# Side-chain replacements in an antibody Fv directed at an Ada metal-binding domain

The target was an Ada DNA repair metal-binding domain-containing protein from the bacterial candidate phyla, possibly represented here by a single domain. Its site comprised a short helix, the adjoining loops and a loop near the amino terminus.

Target sequence: MAINVNSRFGFRFLGDLKNKIYHDLYNEKHDCRVNQIITSGNGVRFEPDNEQQAEKEGFSKCSNCLK

Starting antibody Fv: VH: EVQLVESGGGLVQPGGSLRLSCAASGFKVKKYGAHWVRQAPGKGLEWVAYINPQLLQIYYADSVKGRFTISADTSKNTAYLQMNSLRAEDTAVYYCARAGVDEDTDTVYFDYWGQGTLVTVSS VL: DIQMTQSPSSLSASVGDRVTITCRASQSIDDDLAWYQQKPGKAPKLLIYSASTLQSGVPSRFSGSRSGTDFTLTISSLQPEDFATYYCQQNDLFLGSTFGQGTKVEIK

Structure prediction before any mutation:
Amino acid sequence: MAINVNSRFGFRFLGDLKNKIYHDLYNEKHDCRVNQIITSGNGVRFEPDNEQQAEKEGFSKCSNCLK
Amino acid sequence: EVQLVESGGGLVQPGGSLRLSCAASGFKVKKYGAHWVRQAPGKGLEWVAYINPQLLQIYYADSVKGRFTISADTSKNTAYLQMNSLRAEDTAVYYCARAGVDEDTDTVYFDYWGQGTLVTVSS
Amino acid sequence: DIQMTQSPSSLSASVGDRVTITCRASQSIDDDLAWYQQKPGKAPKLLIYSASTLQSGVPSRFSGSRSGTDFTLTISSLQPEDFATYYCQQNDLFLGSTFGQGTKVEIK
């Protein structure tokens, strides 16, 4: 099982409504600009919290944290 | 215009409870969240708690975990801090704040603060 | 956790003096540092963010700088309205958000 306790937000996958990409917060990179996504009100969670759900909702992988 | 107004402070006995409110305007608490920061008399600033309702995020400082509960009513654009099992060291002015972000560095800072509400925990 | 060591805890200065306040981070935080001014009975006011960027409306006599993990707030020529308490804040994440202990600047 991947290390899931390192997310500072208490969930794993963060969607960016503006750019339609999603990020893995367990592998967060500075270039993901996570603070901007959240403070601009563009952040969304997925239910369930996994890649399949994010892609079903039309989000694409971030090239930095989801290689 | 962004504004934050705290209310609900007062005098309370040790072991007692008190609920603070932070009424926001000019932004949606549902999307951006809200922070609580406190300052004991003559002392420095201490971050207390954060809620972001859209992301279902709630975080507490270790000093208040298990005793304080942050919540929000998004229909009233208001955040709350329920304080239980109050102690003398919880005596402080409680501020609510909103975070801004720097586009270049992705750094966070508190750009808007309320006026504060005083909580006094004394026999 | 990241700790912020702010110094001095207080200082006395005259109008016109150059005043320097420092914060040291316990580990690298890049430019994730803000400075706040607080006057008695008032909420803190943001002065500087990202270590060196001046907030809109803040006088140009205020400046911030960084050298490694050492951060400096400078007031080039102290004015009567600058007598206040100043706080640095490490602002990387609110999970690790930490304020310095504050520096009270008093009139000599």

Residues were numbered sequentially along each chain. All structures were modelled and all outcomes computed, so every effect on binding is a prediction rather than a measurement. Each step was compared with the incumbent, the best design up to that point.

## 1. Heavy-chain Y50T and L56P

Heavy-chain Y50T and L56P, both in CDR-H2, were predicted to be severely harmful. Tyr50 had only grazed target Ile38, and Leu56 target Arg45, yet the variant could not be placed confidently. Such light contacts did not explain the loss, although proline may have distorted the loop.

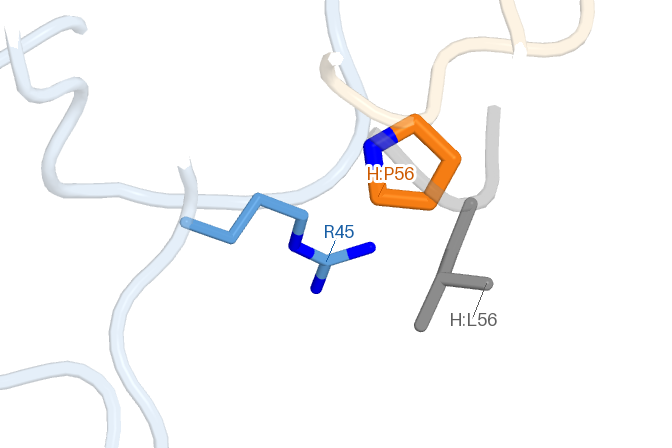
Heavy-chain L56P, laid onto the earlier pose near target Arg45, with the old side chain gray, the new one orange and the target blue. Here and below, any dashes link polar atoms that lie close in one sampled model; the description keeps to bonds found in a majority of the models.

## 2. Heavy-chain V101E and light-chain D92S

Heavy-chain V101E with light-chain D92S was far inferior by the score, and no reliable pose emerged. In CDR-H3, Val101 had rested against target Asn35, Gln36 and Thr39, whereas Asp92 of CDR-L3 had no steady partner. Burying a carboxylate against the helix may have been costly.

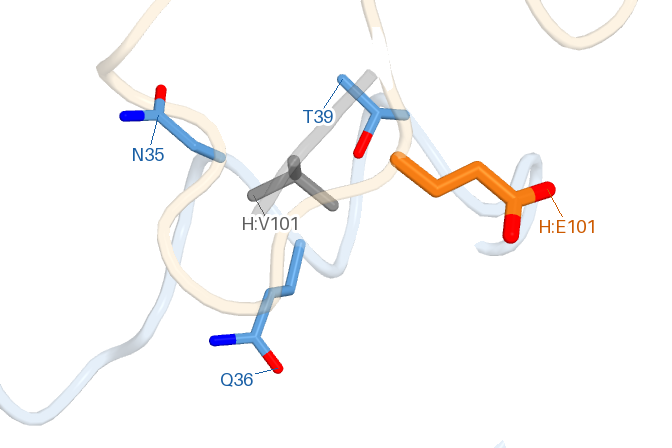
Heavy-chain V101E, laid onto the earlier pose beside target Asn35, Gln36 and Thr39.

## 3. Heavy-chain T105K and D106N

The CDR-H3 replacements T105K and D106N were predicted to destabilize the complex. Asp106 had hydrogen-bonded to the backbone of target Val34, Asn35 and Gln36. Asn106 lost those bonds and the pose shifted, while position 105 remained peripheral. A carboxylate suits the exposed amides at the start of a helix, which a neutral side chain probably held less well.

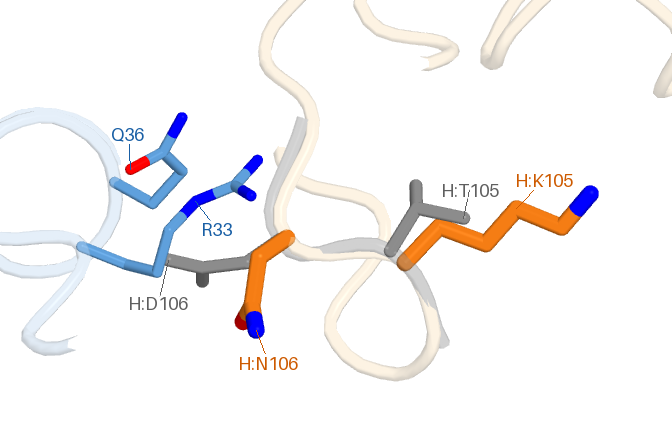
Heavy-chain D106N and T105K near target Arg33 and Gln36, with the old binder laid onto the new pose.

## 4. Heavy-chain K31F and Y32S

Together, K31F and Y32S in CDR-H1 were superior by the score and were carried forward. Phe31 lay against target Gly41, as lysine had. Ser32 merely brushed target Thr39, giving up the tyrosine's packing on Thr39 and Ser40 and its bond to the Ser40 backbone. The contacts therefore offered no clear reason for the gain.

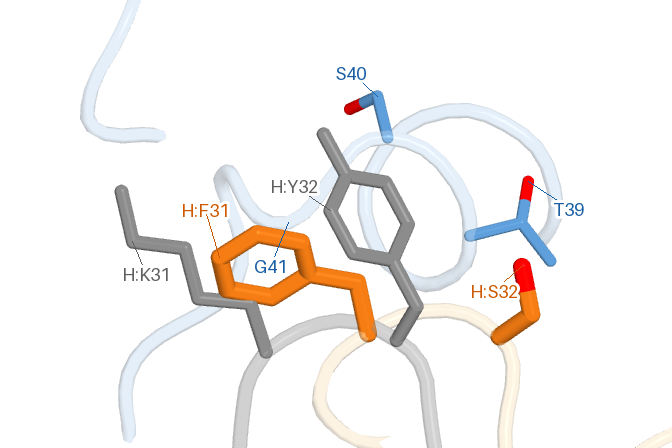
Heavy-chain K31F and Y32S beside target Thr39, Ser40 and Gly41.

## 5. Heavy-chain N52H and L56R

Heavy-chain N52H and L56R were predicted to stabilize the complex and entered the incumbent. Both CDR-H2 positions had scarcely reached the target. His52 now packed against target Ile38 and hydrogen-bonded to its backbone. Arg56 formed a salt bridge with target Glu47 and lay against Arg45, despite their like charge. Either replacement could have supplied the benefit.

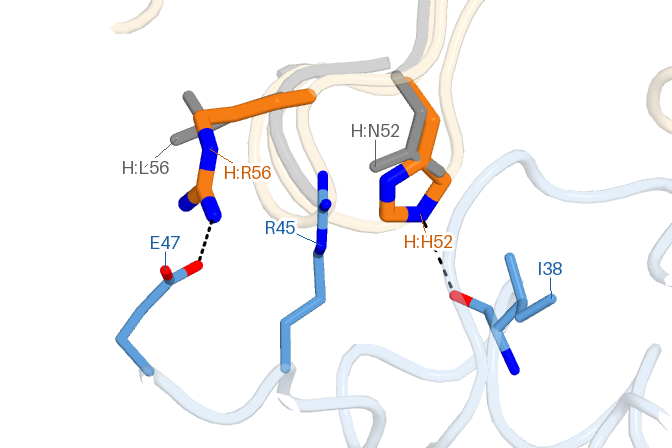
Heavy-chain L56R and N52H with target Ile38, Arg45 and Glu47.

## 6. Heavy-chain D102E and V108G

D102E and V108G in CDR-H3 were predicted to be very harmful, leaving the pose uncertain. Asp102 had been marginal to target Gln36, while Val108 had packed against target Asn35. Glycine removed that side chain and may also have loosened the loop.

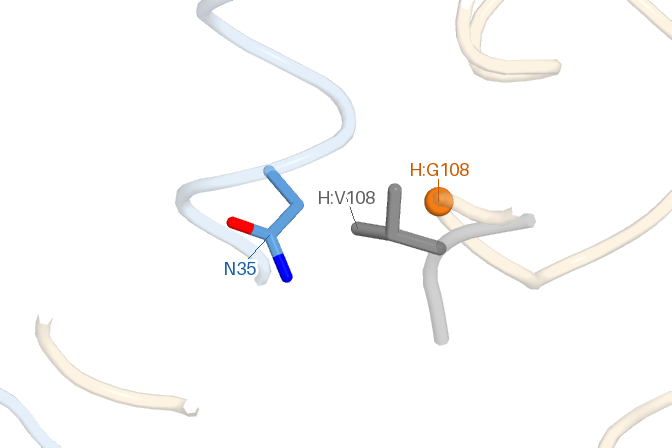
Heavy-chain V108G, laid onto the earlier pose next to target Asn35.

## 7. Heavy-chain Y59F and light-chain L95I

Heavy-chain Y59F with light-chain L95I was predicted to be harmless, but brought no gain and was not kept. Lacking the hydroxyl, Phe59 lost the hydrogen bonds to the backbone of target Arg8 and Phe9, and Ile95 lost the leucine's contact with Arg8. These interactions appeared dispensable.

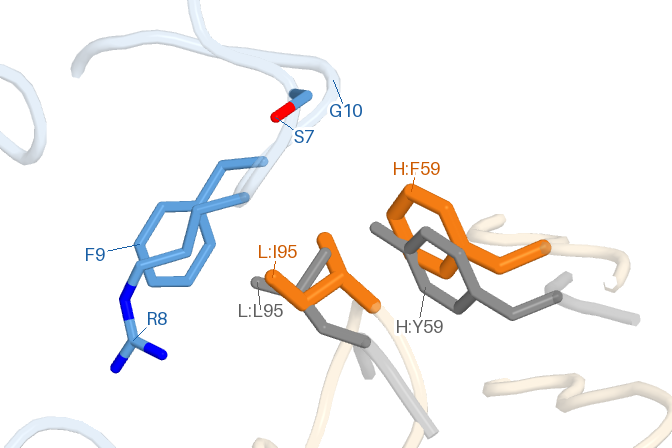
Heavy-chain Y59F and light-chain L95I beside target Ser7 to Gly10.

## 8. Heavy-chain D106E and light-chain L93I

Heavy-chain D106E and light-chain L93I were predicted to destabilize the complex greatly. Glu106 kept most of the aspartate's bonds but lost the one to the backbone of target Val34. Leu93 had packed against target Asn35, Ile38 and Thr39, whereas Ile93 only skimmed Asn35. Both replacements preserved chemical character, suggesting that length or branching mattered around this helix.

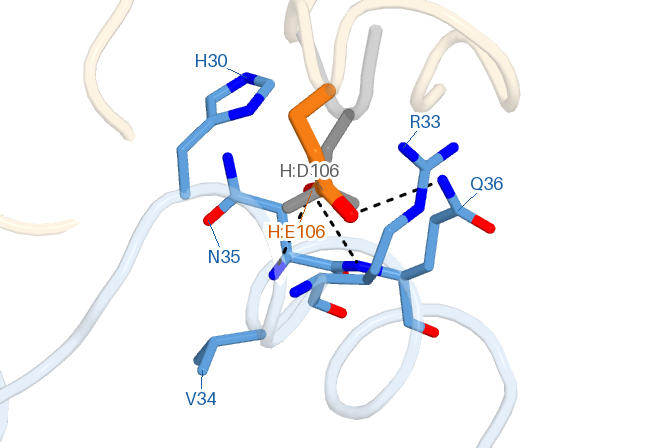
Heavy-chain D106E with target His30 and Arg33 to Gln36.

## 9. Heavy-chain S32D and Y50K

With heavy-chain S32D and Y50K, the design was far inferior by the score and had no dependable pose. Ser32 and Tyr50 had lain just within reach of target Thr39 and Ile38, respectively. Charges may have been unwelcome beside these neutral residues. Alternatively, since step 1 also removed Tyr50, its ring may have supported the antibody's own structure.

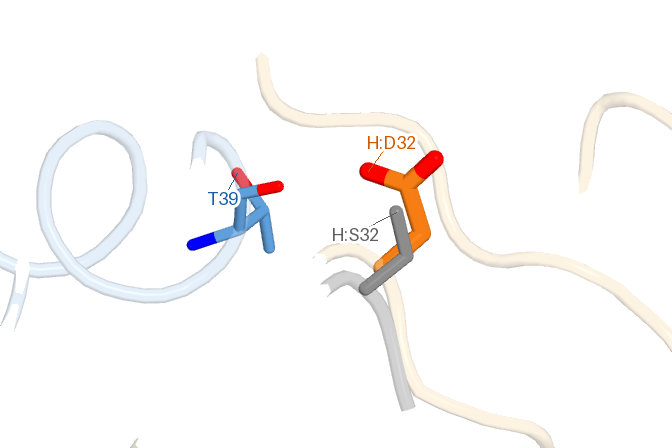
Heavy-chain S32D, laid onto the earlier pose near target Thr39.

## 10. Light-chain L93N and L95E

Light-chain L93N and L95E were predicted to be harmful. Asn93 abandoned the leucine's packing on the target helix and instead contacted target Arg8. Glu95 still lay against Arg8, but light-chain Asp92 lost the salt bridge it made with that arginine in the incumbent. The new polar contact apparently did not repay these losses.

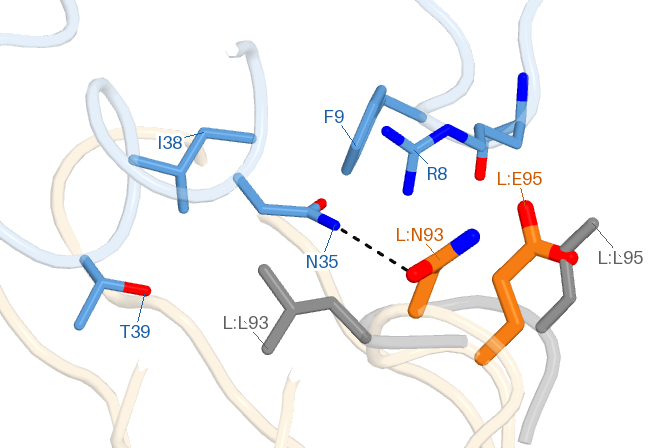
Light-chain L93N and L95E with target Arg8, Phe9, Asn35, Ile38 and Thr39.

## 11. Heavy-chain F31K and Q57Y

Heavy-chain F31K and Q57Y were predicted to be helpful, and this variant became the incumbent. The restored Lys31 kept the packing on target Gly41 and added a backbone-to-backbone hydrogen bond with it. In CDR-H2, Gln57 had bonded to the backbone of target Phe9 and touched Phe11; Tyr57 instead packed against Phe9, a plausible aromatic pairing. Heavy-chain Tyr59 lost its bonds to the target, which step 7 had suggested were expendable.

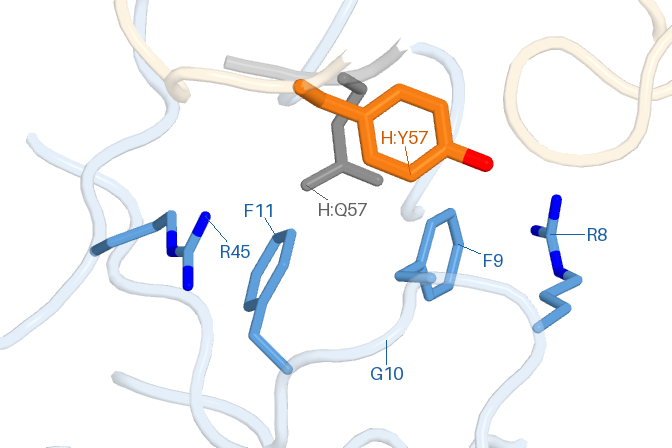
Heavy-chain Q57Y with target Arg8 to Phe11 and Arg45.

## 12. Heavy-chain S32Y and V108I

Heavy-chain S32Y with V108I was inferior by the score. Ile108 contacted target Asn35 as valine had, and Tyr32 regained its packing on target Thr39 and Ser40. However, heavy-chain Lys31 lost its backbone bond to target Gly41, so the larger ring may have held CDR-H1 away from that residue.

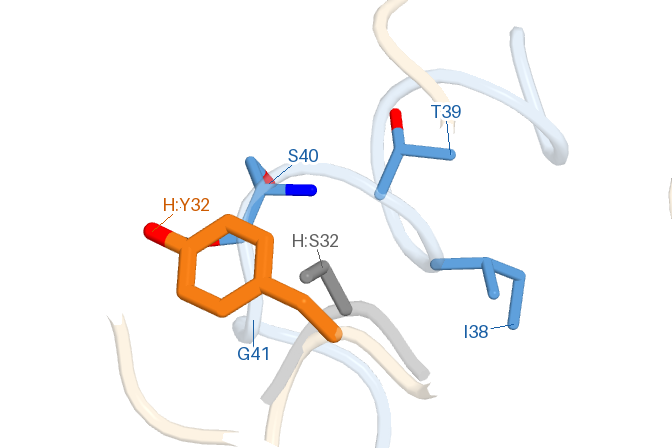
Heavy-chain S32Y beside target Ile38 to Gly41.

## 13. Heavy-chain D106L and light-chain D92G

Heavy-chain D106L and light-chain D92G were predicted to be strongly destabilizing. Leucine touched target Arg33 and Gln36, but its side chain could not hydrogen-bond to the helix backbone as aspartate had. Glycine removed the salt bridge to target Arg8. The pose shifted, and heavy-chain Lys31 and Gln54 lost their bonds to target Gly41.

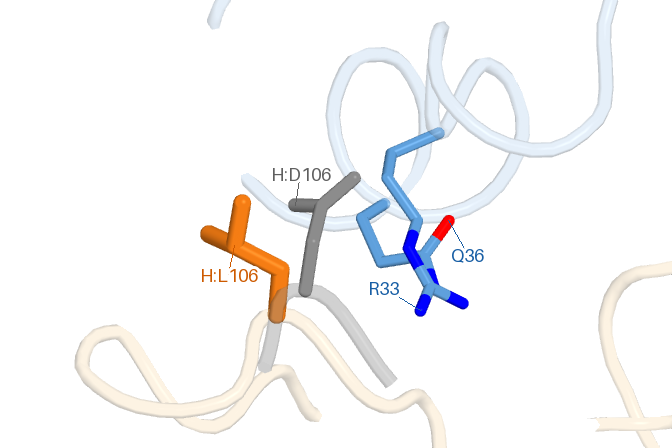
Heavy-chain D106L near target Arg33 and Gln36, with the old binder laid onto the new pose.

## 14. Heavy-chain S32Y and D106L

Combining heavy-chain S32Y and D106L gave a design far inferior by the score. Like serine, Tyr32 only brushed target Thr39, and the bond from heavy-chain Lys31 to target Gly41 disappeared. Of the aspartate's hydrogen bonds, Leu106 offered only a main-chain link to target Gln36. A large loss thus occurred even with light-chain Asp92 retained.

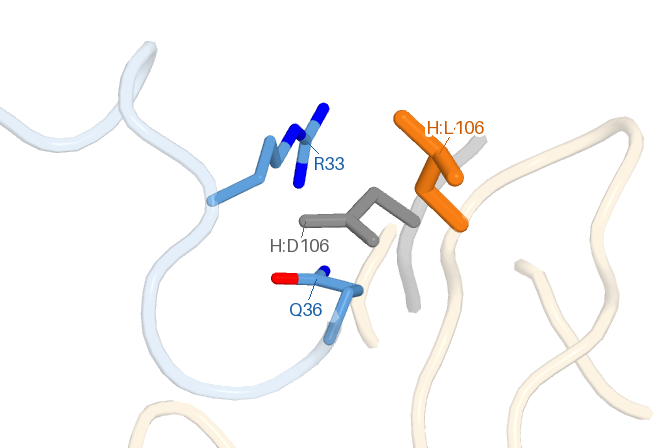
Heavy-chain D106L beside target Arg33 and Gln36, the old binder being laid onto the new pose.

## 15. Heavy-chain D106L and V108I

Heavy-chain D106L alongside V108I was predicted to be severely harmful. Ile108 extended its packing from target Asn35 to Gln36 and Thr39, but Leu106 again lacked the bonds to the helix backbone. The recurrence of this outcome with different partners implicated the loss of Asp106, although it was never replaced alone.

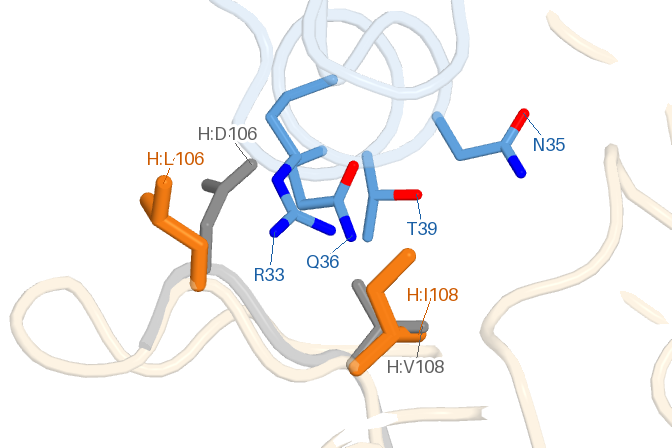
Heavy-chain D106L and V108I with target Arg33, Asn35, Gln36 and Thr39, with the old binder laid onto the new pose.

## 16. Heavy-chain S32Y and light-chain D92G

Heavy-chain S32Y and light-chain D92G were predicted to destabilize the complex greatly. Tyr32 packed against target Thr39, but heavy-chain Lys31 again lost its bond to target Gly41, and Gly92 made no steady contact. The loss exceeded that of step 12, suggesting that the salt bridge from Asp92 to target Arg8 was valuable.

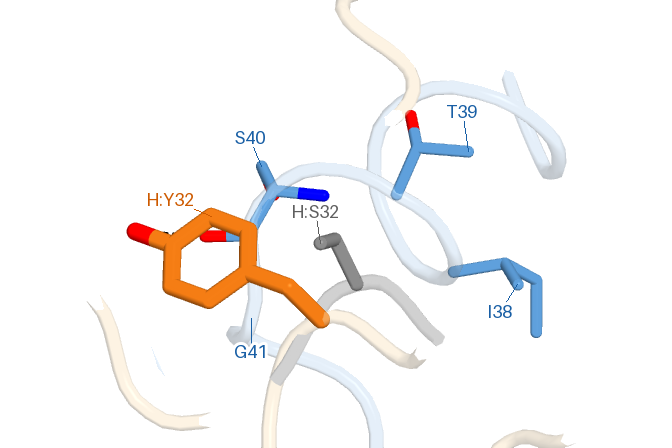
Heavy-chain S32Y near target Ile38, Thr39, Ser40 and Gly41.

## 17. Heavy-chain E103Y and D104Q

E103Y and D104Q in CDR-H3 were about level by the score and were not adopted. Tyr103 kept the contacts with target Gln36 while losing a bond to target Arg33, and Gln104 preserved its own bond to Arg33. These bonds came from the antibody's main chain, which probably explained the tolerance of different side chains.

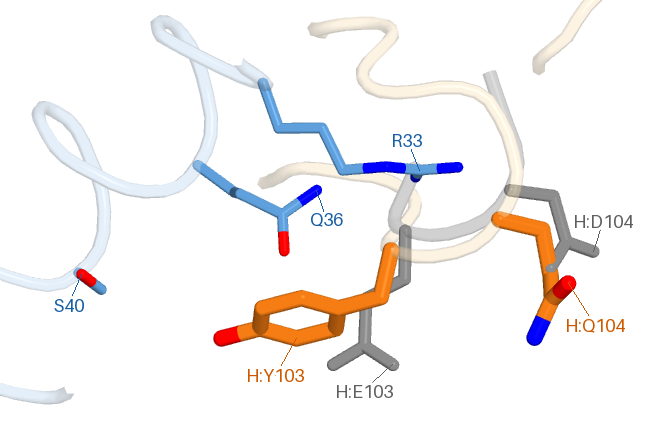
Heavy-chain E103Y and D104Q with target Arg33, Gln36 and Ser40.

## The final design and the target's preferences

The best design was that of step 11, which differed from the start by heavy-chain Y32S, N52H, L56R and Q57Y. It was far superior to the start by the score, although its interface was predicted with only moderate confidence.

Final antibody Fv: VH: EVQLVESGGGLVQPGGSLRLSCAASGFKVKKSGAHWVRQAPGKGLEWVAYIHPQLRYIYYADSVKGRFTISADTSKNTAYLQMNSLRAEDTAVYYCARAGVDEDTDTVYFDYWGQGTLVTVSS VL: DIQMTQSPSSLSASVGDRVTITCRASQSIDDDLAWYQQKPGKAPKLLIYSASTLQSGVPSRFSGSRSGTDFTLTISSLQPEDFATYYCQQNDLFLGSTFGQGTKVEIK

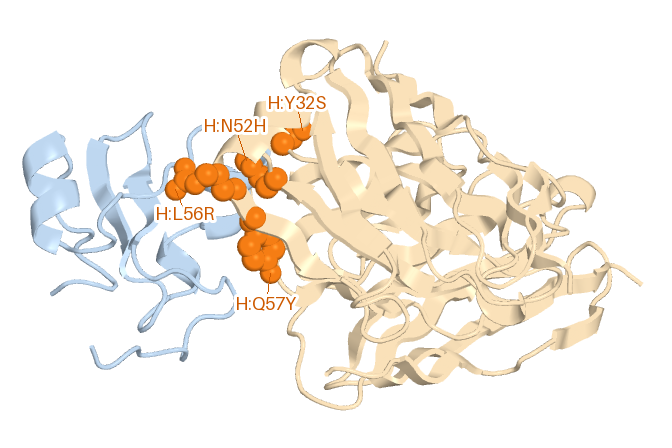
The final complex, with the target pale blue, the binder pale orange and side chains differing from the start as orange spheres.

Because replacements came in pairs, preferences at single positions remained inferences. Above all, the predictions favored a short carboxylate, heavy-chain Asp106, at the start of the target helix. Nonpolar side chains at heavy-chain Val101 and Val108 and light-chain Leu93 covered the helix, and light-chain Asp92 complemented target Arg8. Heavy-chain Leu55, never varied, lay between target Leu14, Ile38 and Gly43 to Arg45.

The predictions also favored a small, neutral residue at heavy-chain position 32, histidine at 52 against target Ile38, and tyrosine at 57 against target Phe9. Heavy-chain Arg56 accompanied a gain, although its salt bridge did not persist in the final model. Heavy-chain positions 59, 103 and 104 appeared tolerant. The changes to avoid, on these predictions, were replacing heavy-chain Asp106 or Tyr50, removing light-chain Asp92, placing charge against the helix face near target Thr39, and introducing glycine or proline at the loop positions where they were tried.